Fitting a nanobody to a DUF3108 domain-containing protein

The site on this DUF3108 domain-containing protein, from Bacteria candidate phyla, mixes exposed aromatic rings with amides and charged side chains. A binder must cover the greasy surfaces without leaving neighboring polar groups stripped of water and short of partners. Here the binder is a 121-residue nanobody. Its structures and binding effects, however plausible, are computed predictions, not measurements.

Target sequence: MRRARSCRWWFSVLAAALSLTWISPLDALLLTLTPRDRDEAMRAGRRSVFDESWGGEWRVDAGAGQAVTVMTPFHRLALAARNSAFQDRELKPRDVEALLKEQTGRLVFWATLRGRRVDFARYYVPALVAGREEIKASFSQNERTALRDEGGQYTARCQYVFPMESLDPRATVTLLVRDAEEQVVAKFTVDLSAMR

Starting nanobody: QVQLQESGGGLVQAGGSLRLSCAASGRTFSIKREGWFRQAPGKEREFVAAIYVSGGSTNYADSVKGRFTISRDNAKNTVYLQMNSLKPEDTAVYYCAAQVQLNPLIFNIYWGQGTQVTVSS

Backbone model:
Amino acid sequence: MRRARSCRWWFSVLAAALSLTWISPLDALLLTLTPRDRDEAMRAGRRSVFDESWGGEWRVDAGAGQAVTVMTPFHRLALAARNSAFQDRELKPRDVEALLKEQTGRLVFWATLRGRRVDFARYYVPALVAGREEIKASFSQNERTALRDEGGQYTARCQYVFPMESLDPRATVTLLVRDAEEQVVAKFTVDLSAMR
Amino acid sequence: QVQLQESGGGLVQAGGSLRLSCAASGRTFSIKREGWFRQAPGKEREFVAAIYVSGGSTNYADSVKGRFTISRDNAKNTVYLQMNSLKPEDTAVYYCAAQVQLNPLIFNIYWGQGTQVTVSS
Repeated sequence: MRRARSCRWWFSVLAAALSLTWISPLDALLLTLTPRDRDEAMRAGRRSVFDESWGGEWRVDAGAGQAVTVMTPFHRLALAARNSAFQDRELKPRDVEALLKEQTGRLVFWATLRGRRVDFARYYVPALVAGREEIKASFSQNERTALRDEGGQYTARCQYVFPMESLDPRATVTLLVRDAEEQVVAKFTVDLSAMR
Repeated sequence: QVQLQESGGGLVQAGGSLRLSCAASGRTFSIKREGWFRQAPGKEREFVAAIYVSGGSTNYADSVKGRFTISRDNAKNTVYLQMNSLKPEDTAVYYCAAQVQLNPLIFNIYWGQGTQVTVSS
């Protein structure tokens, strides 16, 4: 009677407290990278060289061959480490600082869009919806002459940059792309809590 | 998509030579770099050599410098690895890899199936 009751109650309380502590969202968007985060990003990038499918953490598919890749500080550093694998050399601390400084305060979207004309994306305008707020891009560049794919459609790659400082790193946001007539032609639902 | 096919592997005696080839097909216009990696039994895959498509800059692992030469025939979309003065420790499956740029920052890495190189004592 003594052994079973006190052990079960004590373990249950400790387990519940540890479970609540361990539920903390470690995988959410990292607005800034700690030294540990930088080490983790560089390790992930180095290991990813042998994984052709790597990068799904930051990829959002919208169907019909359309997708966006989200460039976060963590993803940017991981990509740099992945790239350095072809050179058999480590990133220097100063190179890490430079690329993170360039990324600071920015959330970058690389969109792969499809259309029926070679110039379909030329005048596209992005917006980022966060809660009730619609945020304008701080930089936008559409591929002006799209490449024809095997299916007879055209693929354009577009870069859209937004200020990151106003975003909730655990929010779900929506990237909207509108044409010249202000019609929504692409929509990506992005869960920032599911990516670093 | 890019498909890579290696050839030229085989059995060779120590001190001998082999030339590996890797033919690239598909959307090859976006290839920035190509390289060779190898995996010995019980080891992780390791870098051997790489070459930039533009400019022909090369890089080598220290263990192969002076013995191995990477080169590229741009017209054929084919990369070569000339392996001289082979040692038993060069025994591995050799993989061709291609870095395909999607944009200035984002890229995919494609891999061949591998070709076996065995260096006997």

Residues are numbered sequentially along each chain, not by an antibody scheme. Every swap is in the binder, and each design is compared with the parent sequence, the best so far.

Predicted binding strength for p.Arg33Asp is higher than for the starting nanobody. In CDR1, Arg33 lies against the target's Phe86 and hydrogen bonds to the side chain and backbone of its Asn83. Aspartate keeps the ring contact but bonds to the target's Gln87 instead. The binder's Ala50 and Tyr52 also settle against Gln87, although a few contacts elsewhere lapse. A short hydrogen-bond acceptor may let the binder sit closer around this amide. The swap enters the parent sequence.

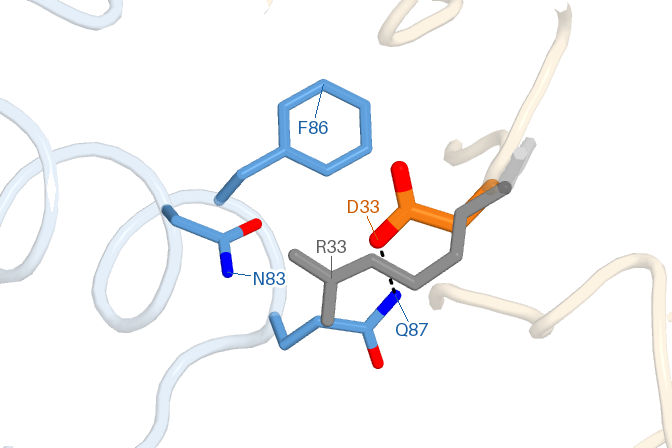
The p.Arg33Asp swap beside target Asn83, Phe86 and Gln87, with the old side chain gray, the new one orange and target residues blue. These views use one predicted model apiece and draw its polar contacts as dashes; some don't hold up in repeat predictions, and the text doesn't count them.

The next swap, p.Ala98Gly, loosens the modelled hold on the target. Either residue at this CDR3 position only grazes the target's Phe86, and around its Gln87 the binder gains a hydrogen bond from Tyr52 while losing the Ala50 contact. These changes explain little; glycine may leave the base of the loop too flexible. Alanine stays.

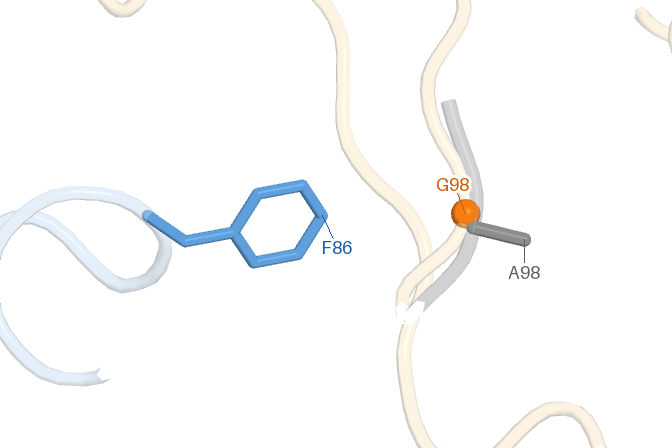
The p.Ala98Gly swap near target Phe86.

In predicted binding, p.Asn59His + p.Gln99Asp is severely impaired. Asn59, in CDR2, hydrogen bonds to the target backbone at Gln87 and Asp88 and touches Arg89, whereas histidine merely brushes Gln87. In CDR3, Asp99 meets the target's Phe86 as glutamine does, but brings a charge against the ring. Either change could be costly, and both are dropped.

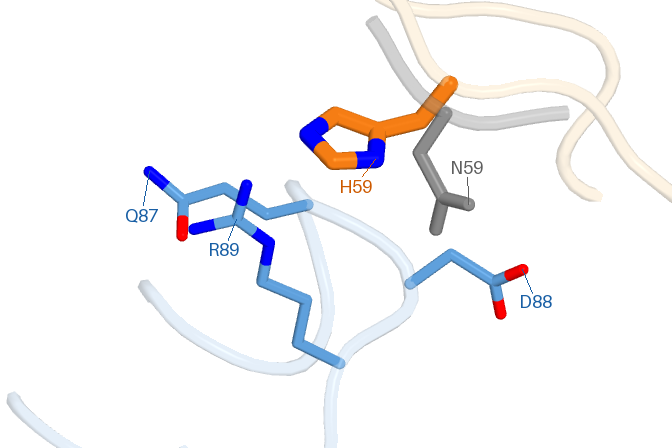
The p.Asn59His swap with target Gln87, Asp88 and Arg89.

Carrying p.Asp33Phe + p.Asn103Ser, the binder is expected to bind far less readily. Phe33 touches the target's Phe86 and Gln87 but cannot supply aspartate's hydrogen bond, and the binder's Ala50 and Tyr52 lose touch with Gln87. Ser103, in CDR3, keeps asparagine's contact with the target's Trp110. Disruption around Gln87 is the likelier cause, though the pair cannot prove it. Neither swap is kept.

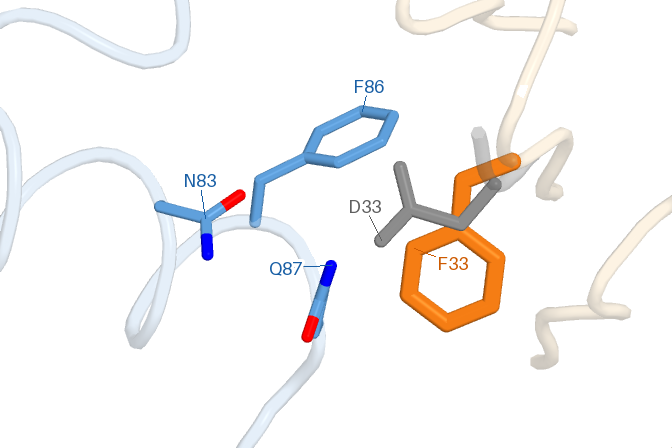
The p.Asp33Phe swap with target Asn83, Phe86 and Gln87.

With p.Tyr52Ile + p.Pro104Arg, the binder is predicted to bind about as avidly as before. Isoleucine takes over tyrosine's CDR2 contact with the target's Gln87, while Arg104 in CDR3 largely gives up proline's contact with its Trp110. Unless the effects cancel, neither original ring seems essential. The parent sequence stands.

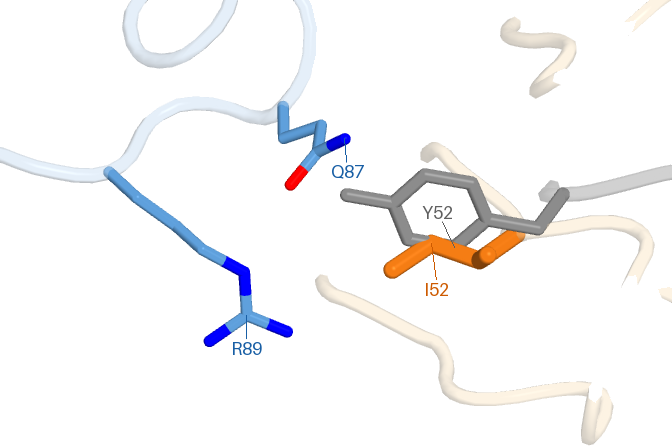
The p.Tyr52Ile swap near target Gln87 and Arg89.

Computed binding strength for p.Leu105Phe is about level with the parent sequence. Both side chains reach from CDR3 to the target's Met71 and Arg76. The larger ring finds no new partner, which may be why it adds nothing, and leucine remains.

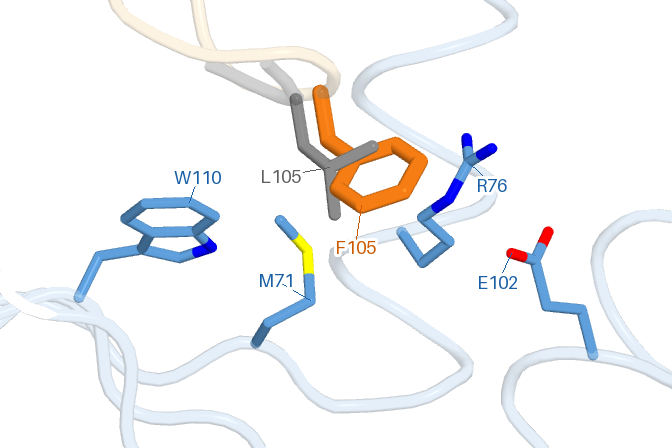
The p.Leu105Phe swap with target Met71, Arg76, Glu102 and Trp110.

The swap p.Gln99Glu gives a looser predicted hold. Glutamate keeps the contact with the target's Phe86 and adds one with its Asn83. The binder's Lys32 and Tyr52 gain hydrogen bonds, while its Ala50 leaves the target's Gln87. Since glutamate has almost the shape of glutamine, the likely cost is partly burying a charge beside an aromatic ring, which also fits the Asp99 design. The swap is discarded.

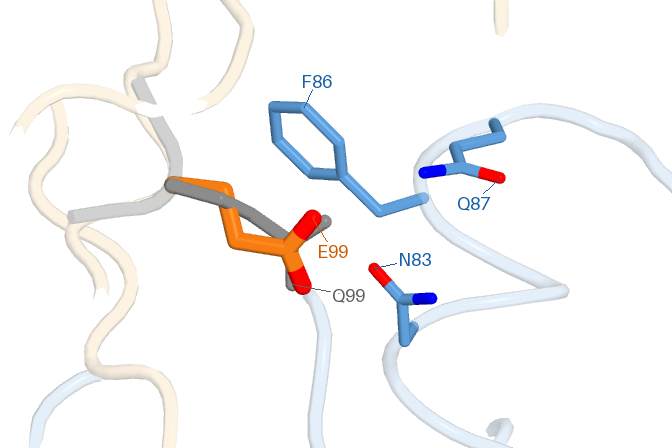
The p.Gln99Glu swap with target Asn83, Phe86 and Gln87.

Modelled binding is essentially unchanged by p.Leu102Phe + p.Pro104Gly. The binder's residue 102, in CDR3, hydrogen bonds to the target's Arg157 through its backbone, so phenylalanine serves as leucine does. Gly104 nearly loses the target's Trp110, again suggesting that proline's contact is dispensable. Neither swap is adopted.

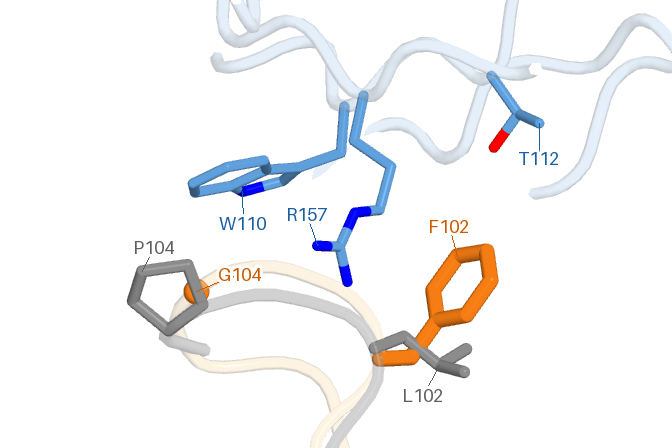
The p.Leu102Phe + p.Pro104Gly swaps near target Trp110, Thr112 and Arg157.

Given p.Asp33Glu + p.Tyr52Ser, the binder is expected to bind less readily. Glu33 still touches the target's Phe86 and bonds to its Gln87, but Ser52 makes no lasting contact, and the binder's Ala50 also loses Gln87. The longer acid may crowd the site, or serine may leave it too open. The parent sequence is retained.

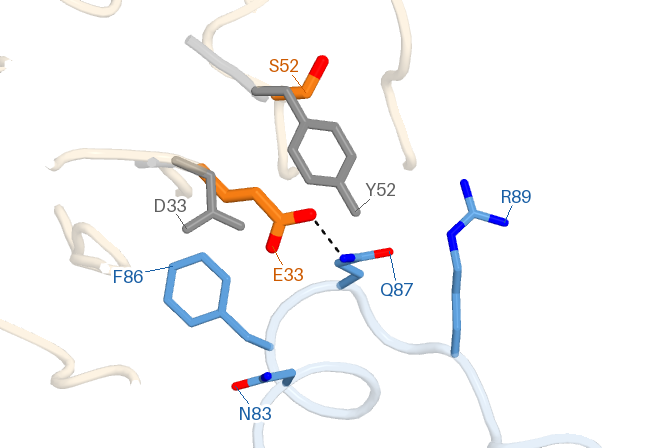
The p.Asp33Glu + p.Tyr52Ser swaps with target Asn83, Phe86, Gln87 and Arg89.

With p.Asn103Phe + p.Asn108Asp, the binder is predicted to bind more avidly. Where Asn103 rests on the target's Trp110, phenylalanine spans Trp110, Ala111 and Arg157, a strand surface well suited to a flat ring. Asp108, also in CDR3, only skims the target's Arg82, as asparagine does, but offers an opposite charge. Either could help, evidently enough to offset the contacts that the binder's Leu105 and Ile106 lose with target Met71 and Thr69, respectively. Both swaps join the parent sequence.

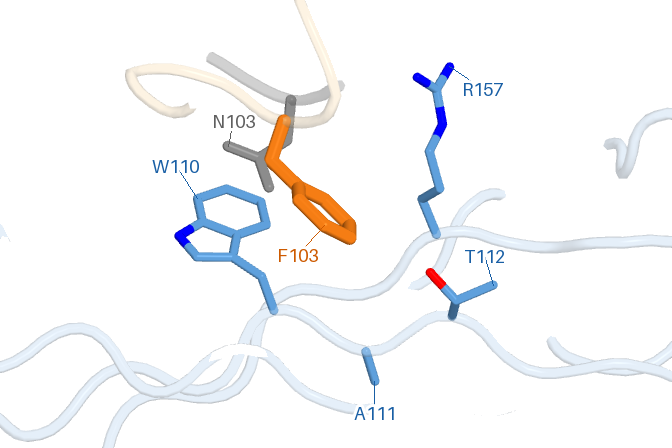
The p.Asn103Phe swap with target Trp110, Ala111, Thr112 and Arg157.

Binding strength for p.Leu105Asp seems, in the model, level with the parent sequence. Aspartate keeps leucine's contact with the target's Arg76 and adds a salt bridge, while the binder's Ile106 regains the target's Thr69. The ion pair may only repay the cost of shedding water. Leucine stays.

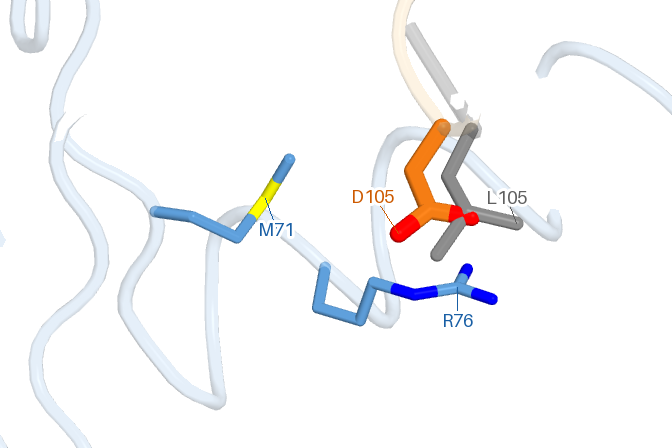
The p.Leu105Asp swap beside target Met71 and Arg76.

Together, p.Gln99Leu + p.Ile106Leu tighten the computed hold. Leu99 adds the target's Asn83 to the Phe86 contact, as glutamate does, but without a charge. Leu106 stays on the target's Trp110 and trades its Met71 for Thr69. Nearby, the binder's Leu105 reaches Trp110 and its Asp108 forms a salt bridge with target Arg82, although Phe107 loses a backbone hydrogen bond to that arginine. A nonpolar neighbor plausibly suits Phe86, but the credit cannot be divided. Both swaps are carried forward.

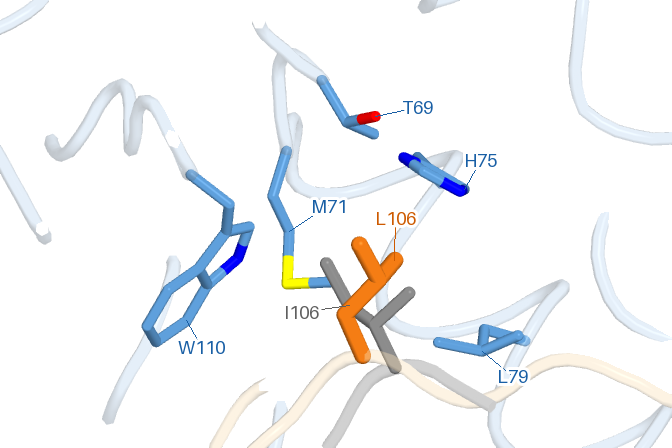
The p.Ile106Leu swap among target Thr69, Met71, His75, Leu79 and Trp110.

Predicted binding is impaired for p.Asp33Gly + p.Ala50Leu. In CDR2, Leu50 presses against the target's Phe86 and Gln87, which alanine hardly reaches. Gly33, however, gives up aspartate's contacts with both, including the hydrogen bond. Nonpolar bulk apparently does not replace that polar pairing, or itself crowds the site. Both swaps are dropped.

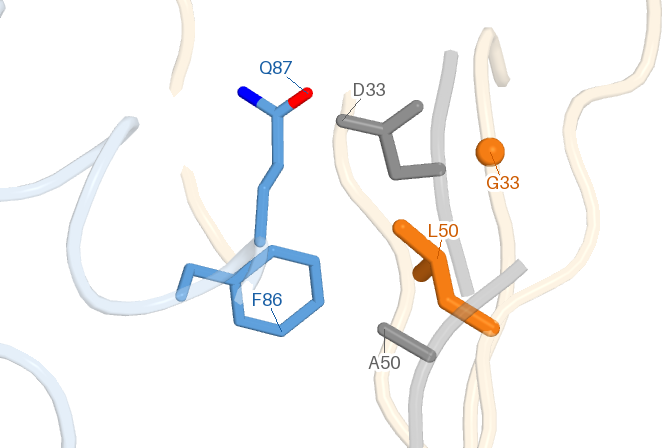
The p.Asp33Gly + p.Ala50Leu swaps beside target Phe86 and Gln87.

Bearing p.Arg27Ser + p.Ala97Thr, the binder is expected to bind much less readily. In CDR1, Ser27 removes a positive charge near the target's Arg157, which would ordinarily help. Thr97, at the base of CDR3, touches the target's Phe86 as alanine does. The contacts do not explain the loss, though branched threonine may be too large here. Neither swap is kept.

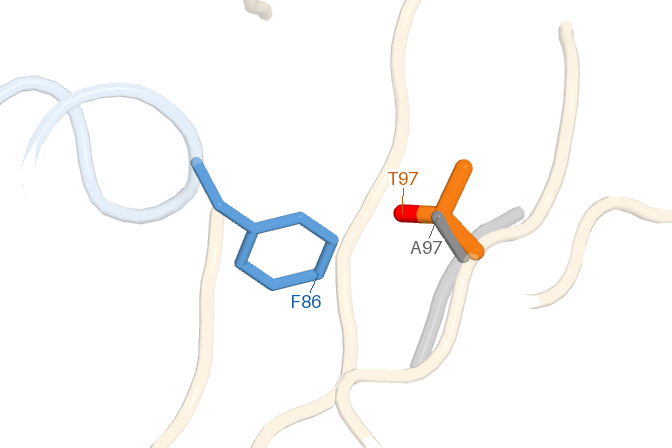
The p.Ala97Thr swap against target Phe86.

With p.Tyr52Lys + p.Asn59Arg, the modelled binder holds on about as avidly as before. Lys52 preserves the contact with the target's Gln87. Arg59 shifts asparagine's hydrogen bond from the target backbone at Gln87 to that at Asp88, and forms a salt bridge with Asp88. Both new charges lie near the target's Arg89, so repulsion may cancel the attraction. The parent sequence stands.

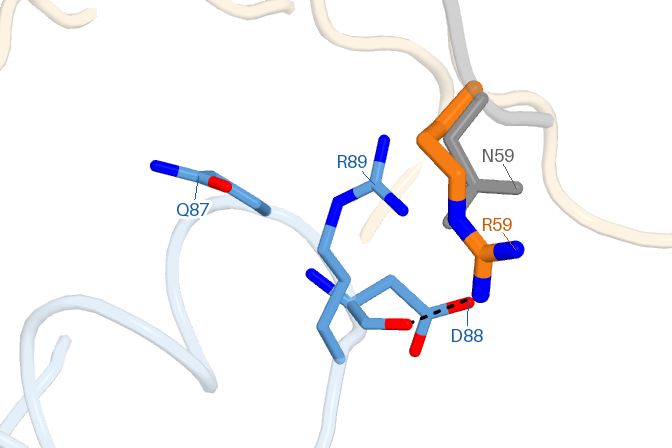
The p.Asn59Arg swap with target Gln87, Asp88 and Arg89.

The best design carries p.Arg33Asp + p.Gln99Leu + p.Asn103Phe + p.Ile106Leu + p.Asn108Asp. It is predicted to bind far better than the starting nanobody, with a confidently modelled interface.

Final nanobody: QVQLQESGGGLVQAGGSLRLSCAASGRTFSIKDEGWFRQAPGKEREFVAAIYVSGGSTNYADSVKGRFTISRDNAKNTVYLQMNSLKPEDTAVYYCAALVQLFPLLFDIYWGQGTQVTVSS

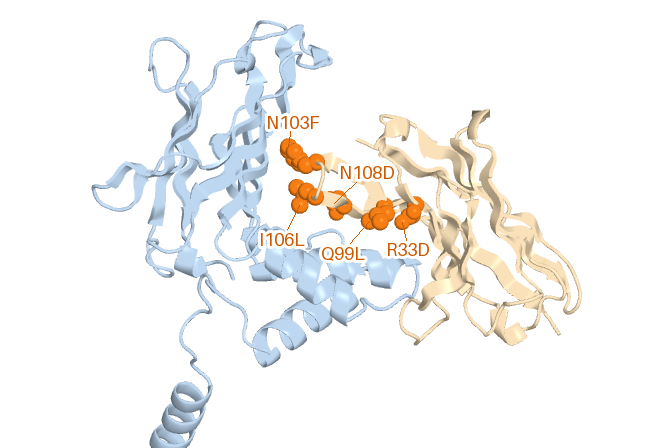
The final complex, with the target pale blue, the binder pale orange and side chains that differ from the start as orange spheres.

The predictions favor a binder that surrounds the target's Phe86 and Gln87, with a short acid at binder position 33, leucine at 99, alanine at 97 and 98, some bulk at 52 and a hydrogen-bond donor to the target backbone at 59. Around the target's Trp110, they favor an aromatic ring at binder position 103 and leucine at 106, with an acid at 108 facing target Arg82, though these swaps are tested only in pairs. The binder's Phe37, Arg45, Ile109 and Trp111, never varied, cover the target's Val49 and Phe50. Binder positions 102, 104 and 105 appear tolerant. The predictions argue against an acid at 99, glycine at 98 and, less certainly, threonine at 97 or giving up the hydrogen bonds from 33 and 59.